# Reading a nanobody interface on a Wzt domain, substitution by substitution

A glutamate, next in the chain to a tryptophan, brings a negative charge to a stretch of β-strands rich in oily side chains. This site belongs to our target, a Wzt C-terminal domain-containing protein from Baekduia soli, and the binder is a nanobody. Every structure and binding effect described here comes from computation, and none has been measured.

The target sequence: MTSDGRPATTLEQDRPFSVEFAFDVREPIPTLNLAVSVHNLRGIKVLDESWFDSAPPERGAPGSYVARMTLPAVLPAGSYSLSVWIGSAYETLVWEPDALGIRLEGAVEASDRVVHLRLPWEVRRTDARS

The starting nanobody: EVQLVESGGGLVQPGGSLRLSCAASGFTFSALGMAWFRQAPGKEREGVSGIRTSDGSTYYADSVKGRFTISSDNAKNTVYLQMNSLRPEDTAVYYCARVLPLKVDGEEFPTYRYWGKGTLVTVSS

Here is the predicted structure of the unmutated complex.
């Protein structure tokens, strides 16, 4: 629980986590889209993931839905807020900014880093002696 | 852009009935749930009833079960609370709120973003 009464949870920085929400479509929404965004403590949008980027072209039929997005472990340790959006090409249907506070516990990274990718390095010495 | 407006409050005798309405704008479909809360003078705000949009399932606080009924009219984007057999203890400001259940790694968090301004219900002789 944050100091302003917003729900909050603590997760490990080095593990993926899933965000899941449910909704009901009463009338067809042919351009139905979903988005999850994440802001850091400075208000920088560090992630903005849209279903449209991977969604099938035919979507939004009436029915009940469960949407699930899994975030890989690419964010530095720190505090974040999670926002949820549901809409279409023409309108916003649901907008829940700052819906949940998330604290990622782990090693503290330099403050200038927005993502923490552990890219592979290859280092070889080229001055071998015979 | 989302507005919640409650109406239907007033003064009523014990044993009487009132029907509260909560009209929501900015919704074009029933994506989430709606809930009623109340706050009596000097007390903390408490949940009264809720309705899940996806399957129409309902929830009631023990203190109101059998007396209060929540319902919705999606064509009017409106949720109702029928309050029967009212008691003086039901006197409070009644608020509606939009419910967004959000799960993170299986743990569900009720998040309420938008509240109405409230409508006063007074139950007295």
């Amino acid at each position: 629980m944050t100091s302003d009464g917003r729900p909050a949870t603590t997760l490990e920085q080095d593990r993926p986590f899933s965000v899941e929400f449910a909704f009901d479509v009463r009338e067809p929404i042919p351009t139905l889209n979903l988005a999850v965004s994440v802001h850091n403590l400075r208000g920088i949008k560090v992630l903005d993931e849209s279903w449209f980027d991977s969604a099938p072209p035919e979507r939004g039929a009436p029915g009940s839905y469960v949407a699930r997005m899994t975030l890989p472990a690419v964010l530095p340790a720190g505090s974040y807020s999670l926002s949820v959006w549901i809409g279409s090409a023409y309108e916003t249907l649901v907008w829940e900014p700052d819906a949940l506070g998330i604290r990622l516990e782990g090693a503290v990274e330099a403050s200038d880093r927005v993502v923490h990718l552990r890219l592979p390095w290859e280092v070889r010495r080229t001055d071998a002696r015979s | 852009e989302v507005q919640l407006v409650e109406s239907g409050g007033g003064l009523v005798q014990p044993g009487g009935s009132l029907r509260l309405s909560c009209a929501a704008s900015g919704f074009t479909f029933s994506a989430l749930g709606m809930a009623w809360f109340r706050q009596a003078p000097g007390k903390e705000r408490e949940g009264v009833s809720g309705i899940r949009t996806s399957d129409g399932s309902t929830y009631y606080a023990d203190s109101v079960k059998g007396r209060f009924t929540i319902s919705s009219d999606n064509a009017k984007n409106t949720v109702y609370l029928q309050m029967n057999s009212l008691r003086p203890e039901d006197t409070a400001v009644y608020y509606c709120a939009r419910v967004l259940p959000l799960k993170v790694d299986g743990e569900e968090f009720p998040t309420y973003r938008y509240w109405g301004k409230g409508t006063l219900v007074t139950v007295s002789s």

Numbering runs sequentially along each chain, with no antibody scheme. At the start, the binder's CDR1 loop rests against target F23, D24, R26 and I86. Its CDR3 follows the target strand from F17 to F21 and also reaches that glutamate, E96. Each candidate is compared with its parent, the best design so far.

## T28D and F29L

What happens if CDR1 takes an acid at 28 and a leucine at 29?

Result: The predicted effect is neutral, and the parent stays. Binder F29 lies against target F23, D24 and I86, while the smaller leucine keeps only I86. Position 28 trades a faint touch on target L93 for one on R26. The ring may be dispensable, or the aspartate may offset its loss.

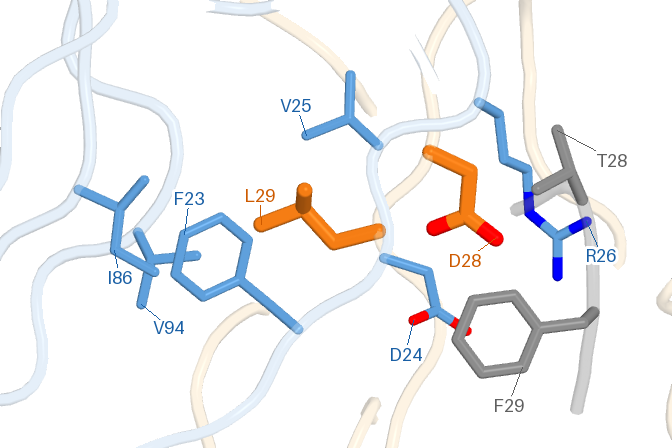
F29L and T28D near target F23, D24, R26 and I86, with the old binder laid onto the new pose, old side chains in gray, new ones in orange and target residues in blue. Each close-up shows one of several predicted models, with close polar atoms joined by dashes; only those that persist from model to model count as bonds in the text.

## P101R

How does CDR3 respond when a proline becomes arginine?

Result: The candidate is predicted to bind more tightly and becomes the parent. The proline only grazes target E20 and F21, and the arginine merely adds a brush with A22. Elsewhere, binder F29 leaves target I86 and binder L102 leaves target L100. These contacts do not explain the gain. Proline restricts the backbone, so removing it may let the loop settle more comfortably.

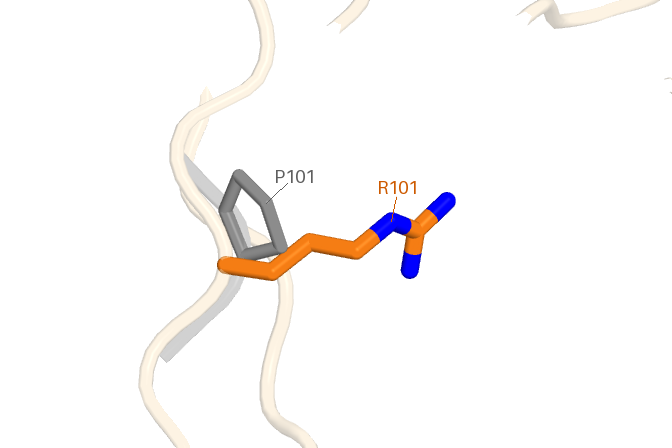
P101R, with no target residue near enough to be drawn.

## F109V

What does valine do in place of a phenylalanine later in CDR3?

Result: The modelled interface deteriorates, and the substitution is dropped. Binder F109 spreads over target P7, T9 and L100, whereas the valine cannot be placed with confidence. A short, branched side chain probably cannot cover the surface that a ring does.

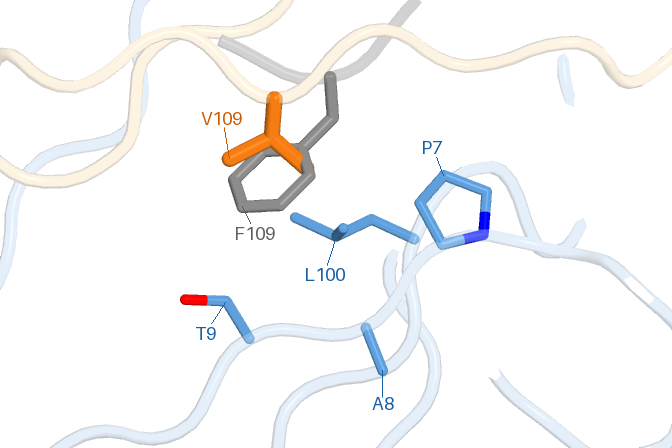
F109V beside target P7, A8, T9 and L100.

## L32A, L102P and P110F

What follows from alanine in CDR1, together with a proline added and another removed in CDR3?

Result: This combination is computed to be strongly unfavorable, so the parent stands. None of the new residues has a reliable modelled position. In the parent, binder L102 nestles against target F21 and V84, while L32 and P110 only skim target A22 and P7, respectively. Proline at 102 could both remove hydrophobic contact and distort the loop, but the three substitutions cannot be judged separately.

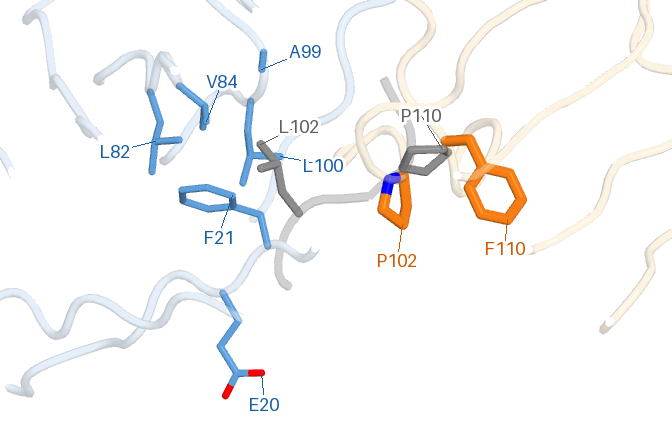
L102P and P110F, with the candidate laid onto the earlier design's pose, near target F21, V84, A99 and L100.

## F109Y and T111I

Suppose one CDR3 residue gains a hydroxyl and another loses one: what is the net effect?

Result: The predicted effect is positive, and both substitutions are carried forward. Binder Y109 keeps the ring's contacts with target P7, T9 and L100 and adds a hydrogen bond to T9. At 111, isoleucine gives up threonine's hydrogen bond to target E96, keeps A99 and reaches P7. Binder V104 loses touch with target L11. Either the new hydrogen bond or the wider nonpolar coverage could account for the gain.

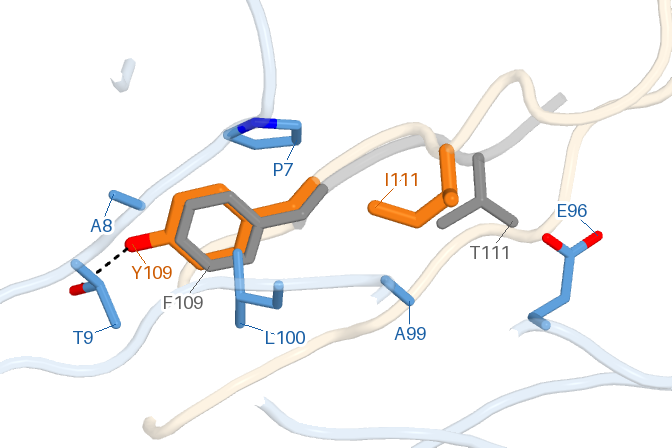
F109Y and T111I among target P7, T9, E96, A99 and L100.

## L32S and K103H

How does the design fare with serine at 32 and histidine at 103?

Result: It is predicted to bind more weakly and is set aside. Binder L32, which by now leans on target V94, gives way to a serine that makes a backbone hydrogen bond with target A22. H103 keeps the backbone pairing with target E20 but loses lysine's packing there. Binder Y109 also leaves target P7. New contacts from binder T53 and N74 to target D24 and R26, respectively, apparently do not make up for the lost packing.

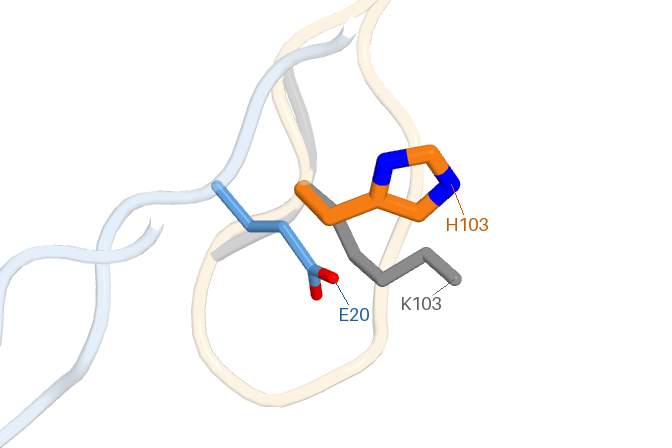
K103H beside target E20.

## R98V and Y114W

What if the two ends of CDR3 become valine and tryptophan?

Result: The predicted effect is negative, and neither is kept. Binder R98 forms a salt bridge with target E96, and Y114 hydrogen-bonds to the backbone of target W95. Neither replacement holds a steady contact. Binder L32 and L100 lose packing too, although L102 gains target V19. The likely lesson is that greasier side chains cannot stand in for these polar partners.

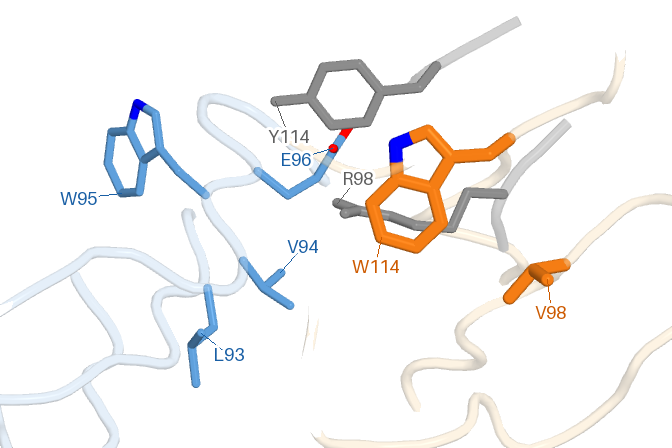
R98V and Y114W near target L93, V94, W95 and E96.

## K103I, Y109F and I111V

Where do isoleucine, phenylalanine and valine at these CDR3 positions take the design?

Result: The modelled interface deteriorates, leaving the parent in place. Binder I103 preserves the backbone bond to target E20 without lysine's packing. F109 loses the hydrogen bond to target T9, and V111 no longer reaches target P7. This undoes the contacts that arrived with Y109 and I111, supporting their value without showing which matters more.

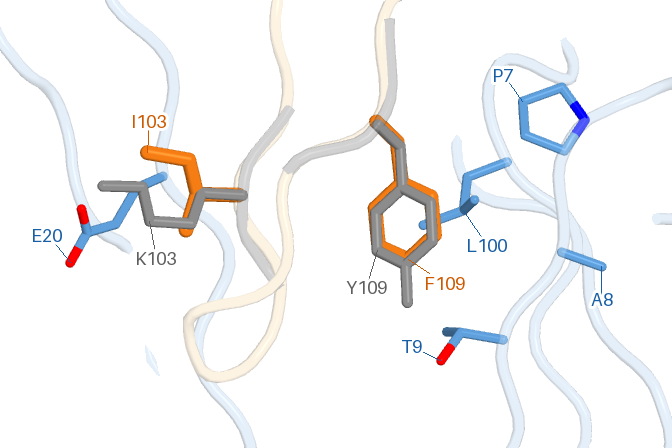
Y109F and K103I with target P7, T9, E20 and L100.

## A31M

What comes of lengthening an alanine in CDR1 to methionine?

Result: A31M is computed to be favorable and joins the parent. The alanine scarcely meets target A22, F23 and D24. Methionine reaches target L93 and V94, and its backbone hydrogen-bonds with that of D24. Binder S54 also engages target D24, and binder N74 meets target R26. A flexible nonpolar chain plausibly fills unused space and seats the neighboring loops.

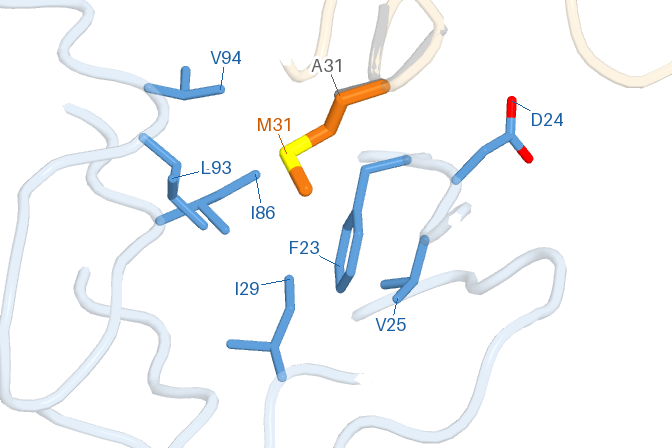
A31M among target F23, D24, I86, L93 and V94.

## Y112D

What is the effect of exchanging a CDR3 tyrosine for aspartate?

Result: The candidate is predicted to bind far more weakly and is discarded. Neither residue has a steady target contact, and the loss of binder R113's packing against target P97 hardly explains so large a drop. The tyrosine may support the loop's own shape, or an added negative charge may be unwelcome near target E96 and D98.

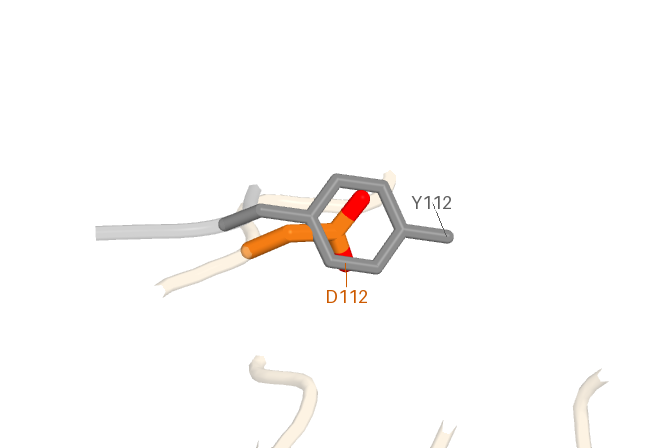
Y112D, with no target residue close enough to appear.

## D105F

And the opposite kind of exchange, from aspartate to an aromatic ring?

Result: This substitution is computed to be unfavorable, so the aspartate remains. Binder D105 lies against target F17 and hydrogen-bonds to the backbone of S18 through both its main chain and its side chain. Phenylalanine trades all that for contact with target L11, while binder V104 picks up target V19. Securing the strand's edge seems worth more than the added hydrophobic contact.

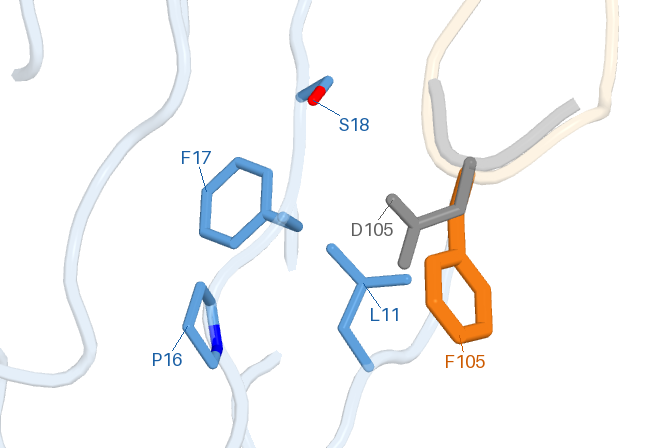
D105F near target L11, P16, F17 and S18.

## R101L and K103I

What happens when two positive charges in CDR3 become nonpolar?

Result: Predicted binding is essentially unchanged, and the parent is retained. Binder L101 grazes the same target residues as arginine, and I103 again keeps only the backbone bond to target E20. Binder S54 lets go of target D24, and binder L102 of target V84. Neither charge appears essential, which suggests that K103I was not the main problem in its earlier combination.

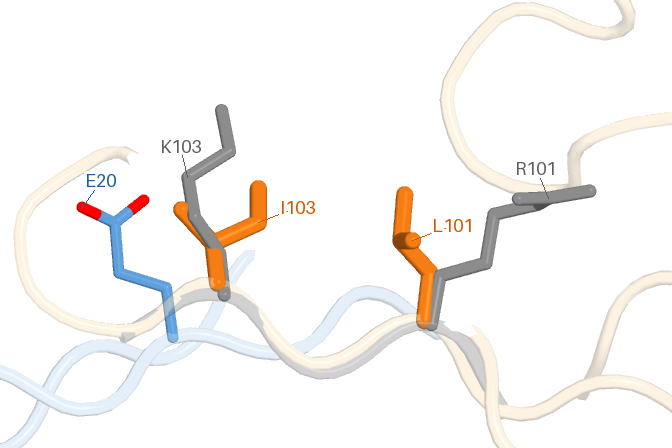
K103I and R101L beside target E20.

## F27L and R101S

How do leucine in CDR1 and serine in CDR3 compare with the larger residues they replace?

Result: The modelled interface holds about level, and neither is adopted. Binder L27 sits more firmly against target L93 than phenylalanine does, while binder K103 loses its packing with target E20. S101 is as marginal a contact as arginine. That fits the idea that leaving proline behind matters more than which residue follows.

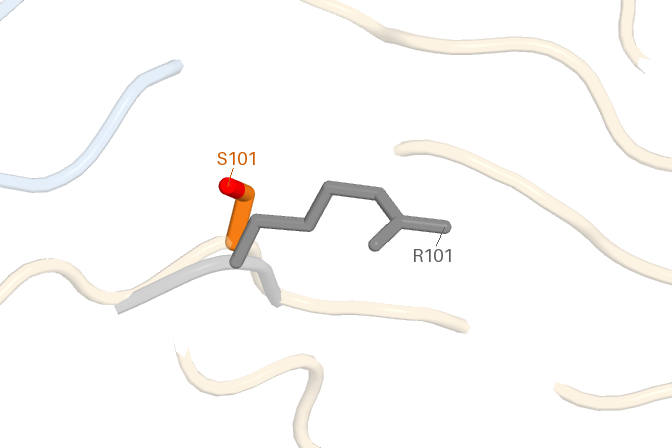
R101S, with no target residue within drawing range.

## L32Y, R52L and R101L

What do a tyrosine in CDR1 and leucines for arginines in CDR2 and CDR3 do together?

Result: The modelled interface improves, and all three enter the parent. Binder Y32 keeps target V94 and extends to E96, a suitable spot for a ring with a polar tip. L52 loses arginine's slight touch on target A22, and L101 stays peripheral. Binder M31 and S54 gain target F23 and give up their hydrogen bonds to D24, with S54 bonding to target S64 instead. Binder V104 leaves target L100. The tyrosine is the most visible contributor, though it is not tested alone.

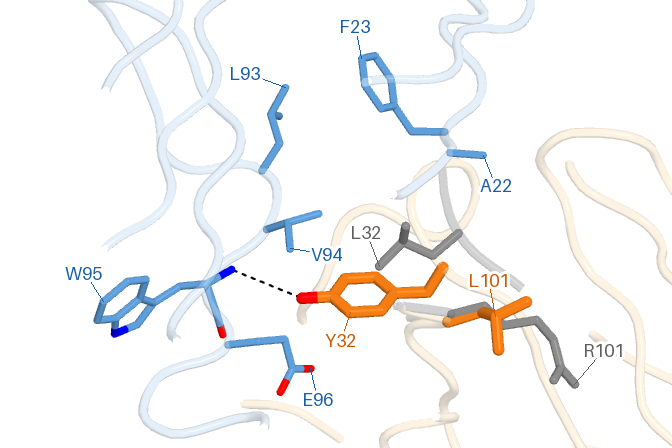
L32Y and R101L near target A22, F23, V94, W95 and E96.

## T53D and S54N

What changes when adjacent hydroxyl residues in CDR2 become aspartate and asparagine?

Result: Tighter binding is predicted, and both are kept. Binder S54 touches target A22 and F23 and bonds through its backbone to S64. N54 instead hydrogen-bonds to target D24 and to the backbones of F23 and Y65. Position 53 only shifts a glancing contact from target D24 to A22. The amide, able to donate and accept hydrogen bonds, is the likelier source of the gain, though the pair is not separated.

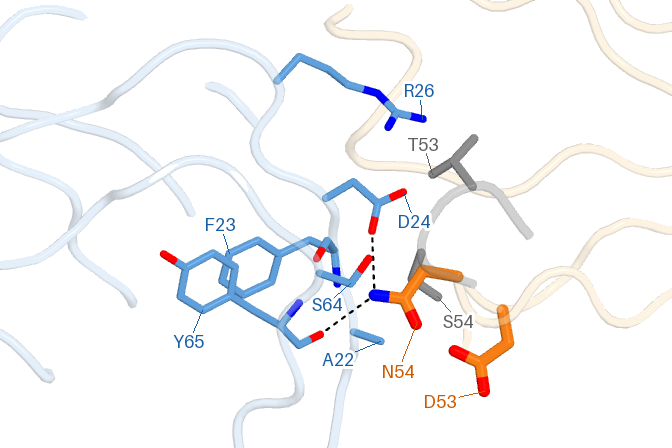
S54N and T53D near target A22, F23, D24, S64 and Y65.

## The resulting design

The best design carries A31M, L32Y, R52L, T53D, S54N, P101L, F109Y and T111I. It is predicted to bind far more tightly than the start, with a confidently modelled interface.

Its sequence: EVQLVESGGGLVQPGGSLRLSCAASGFTFSMYGMAWFRQAPGKEREGVSGILDNDGSTYYADSVKGRFTISSDNAKNTVYLQMNSLRPEDTAVYYCARVLLLKVDGEEYPIYRYWGKGTLVTVSS

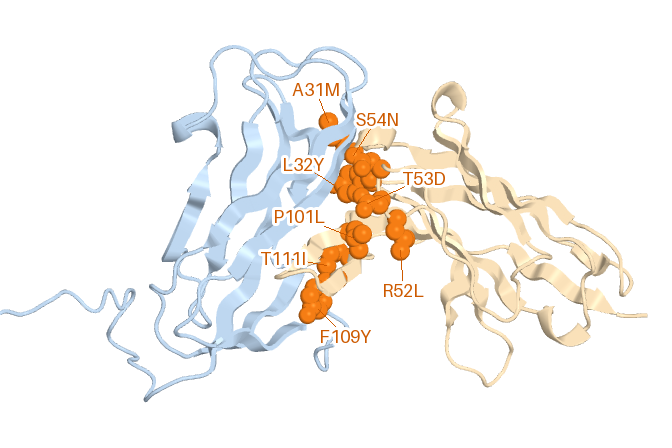
The whole final complex, with the target in pale blue, the binder in pale orange and side chains that differ from the start as orange spheres.

## What this target wants

The predictions favor nonpolar coverage of the strands: methionine at binder 31 against target F23, I86, L93 and V94, tyrosine at 32 over V94 and E96, and leucines at 100 and 102 against V84. Near target P7, T9 and L100 they favor a ring at binder 109, preferably tyrosine paired with isoleucine at 111.

Polar partners complete the modelled interface. Binder R98 and R113 form salt bridges with target E96, the backbone at binder 103 pairs with target E20, and D105 holds target S18. Binder S30 and N54 hydrogen-bond around target D24.

Binder 101 tolerates varied side chains, though proline is disfavored. The predictions argue against valine at 109, phenylalanine at 105 and especially aspartate at 112. From combined substitutions, they also caution against proline at 102, small residues at 32, and giving up R98 and Y114.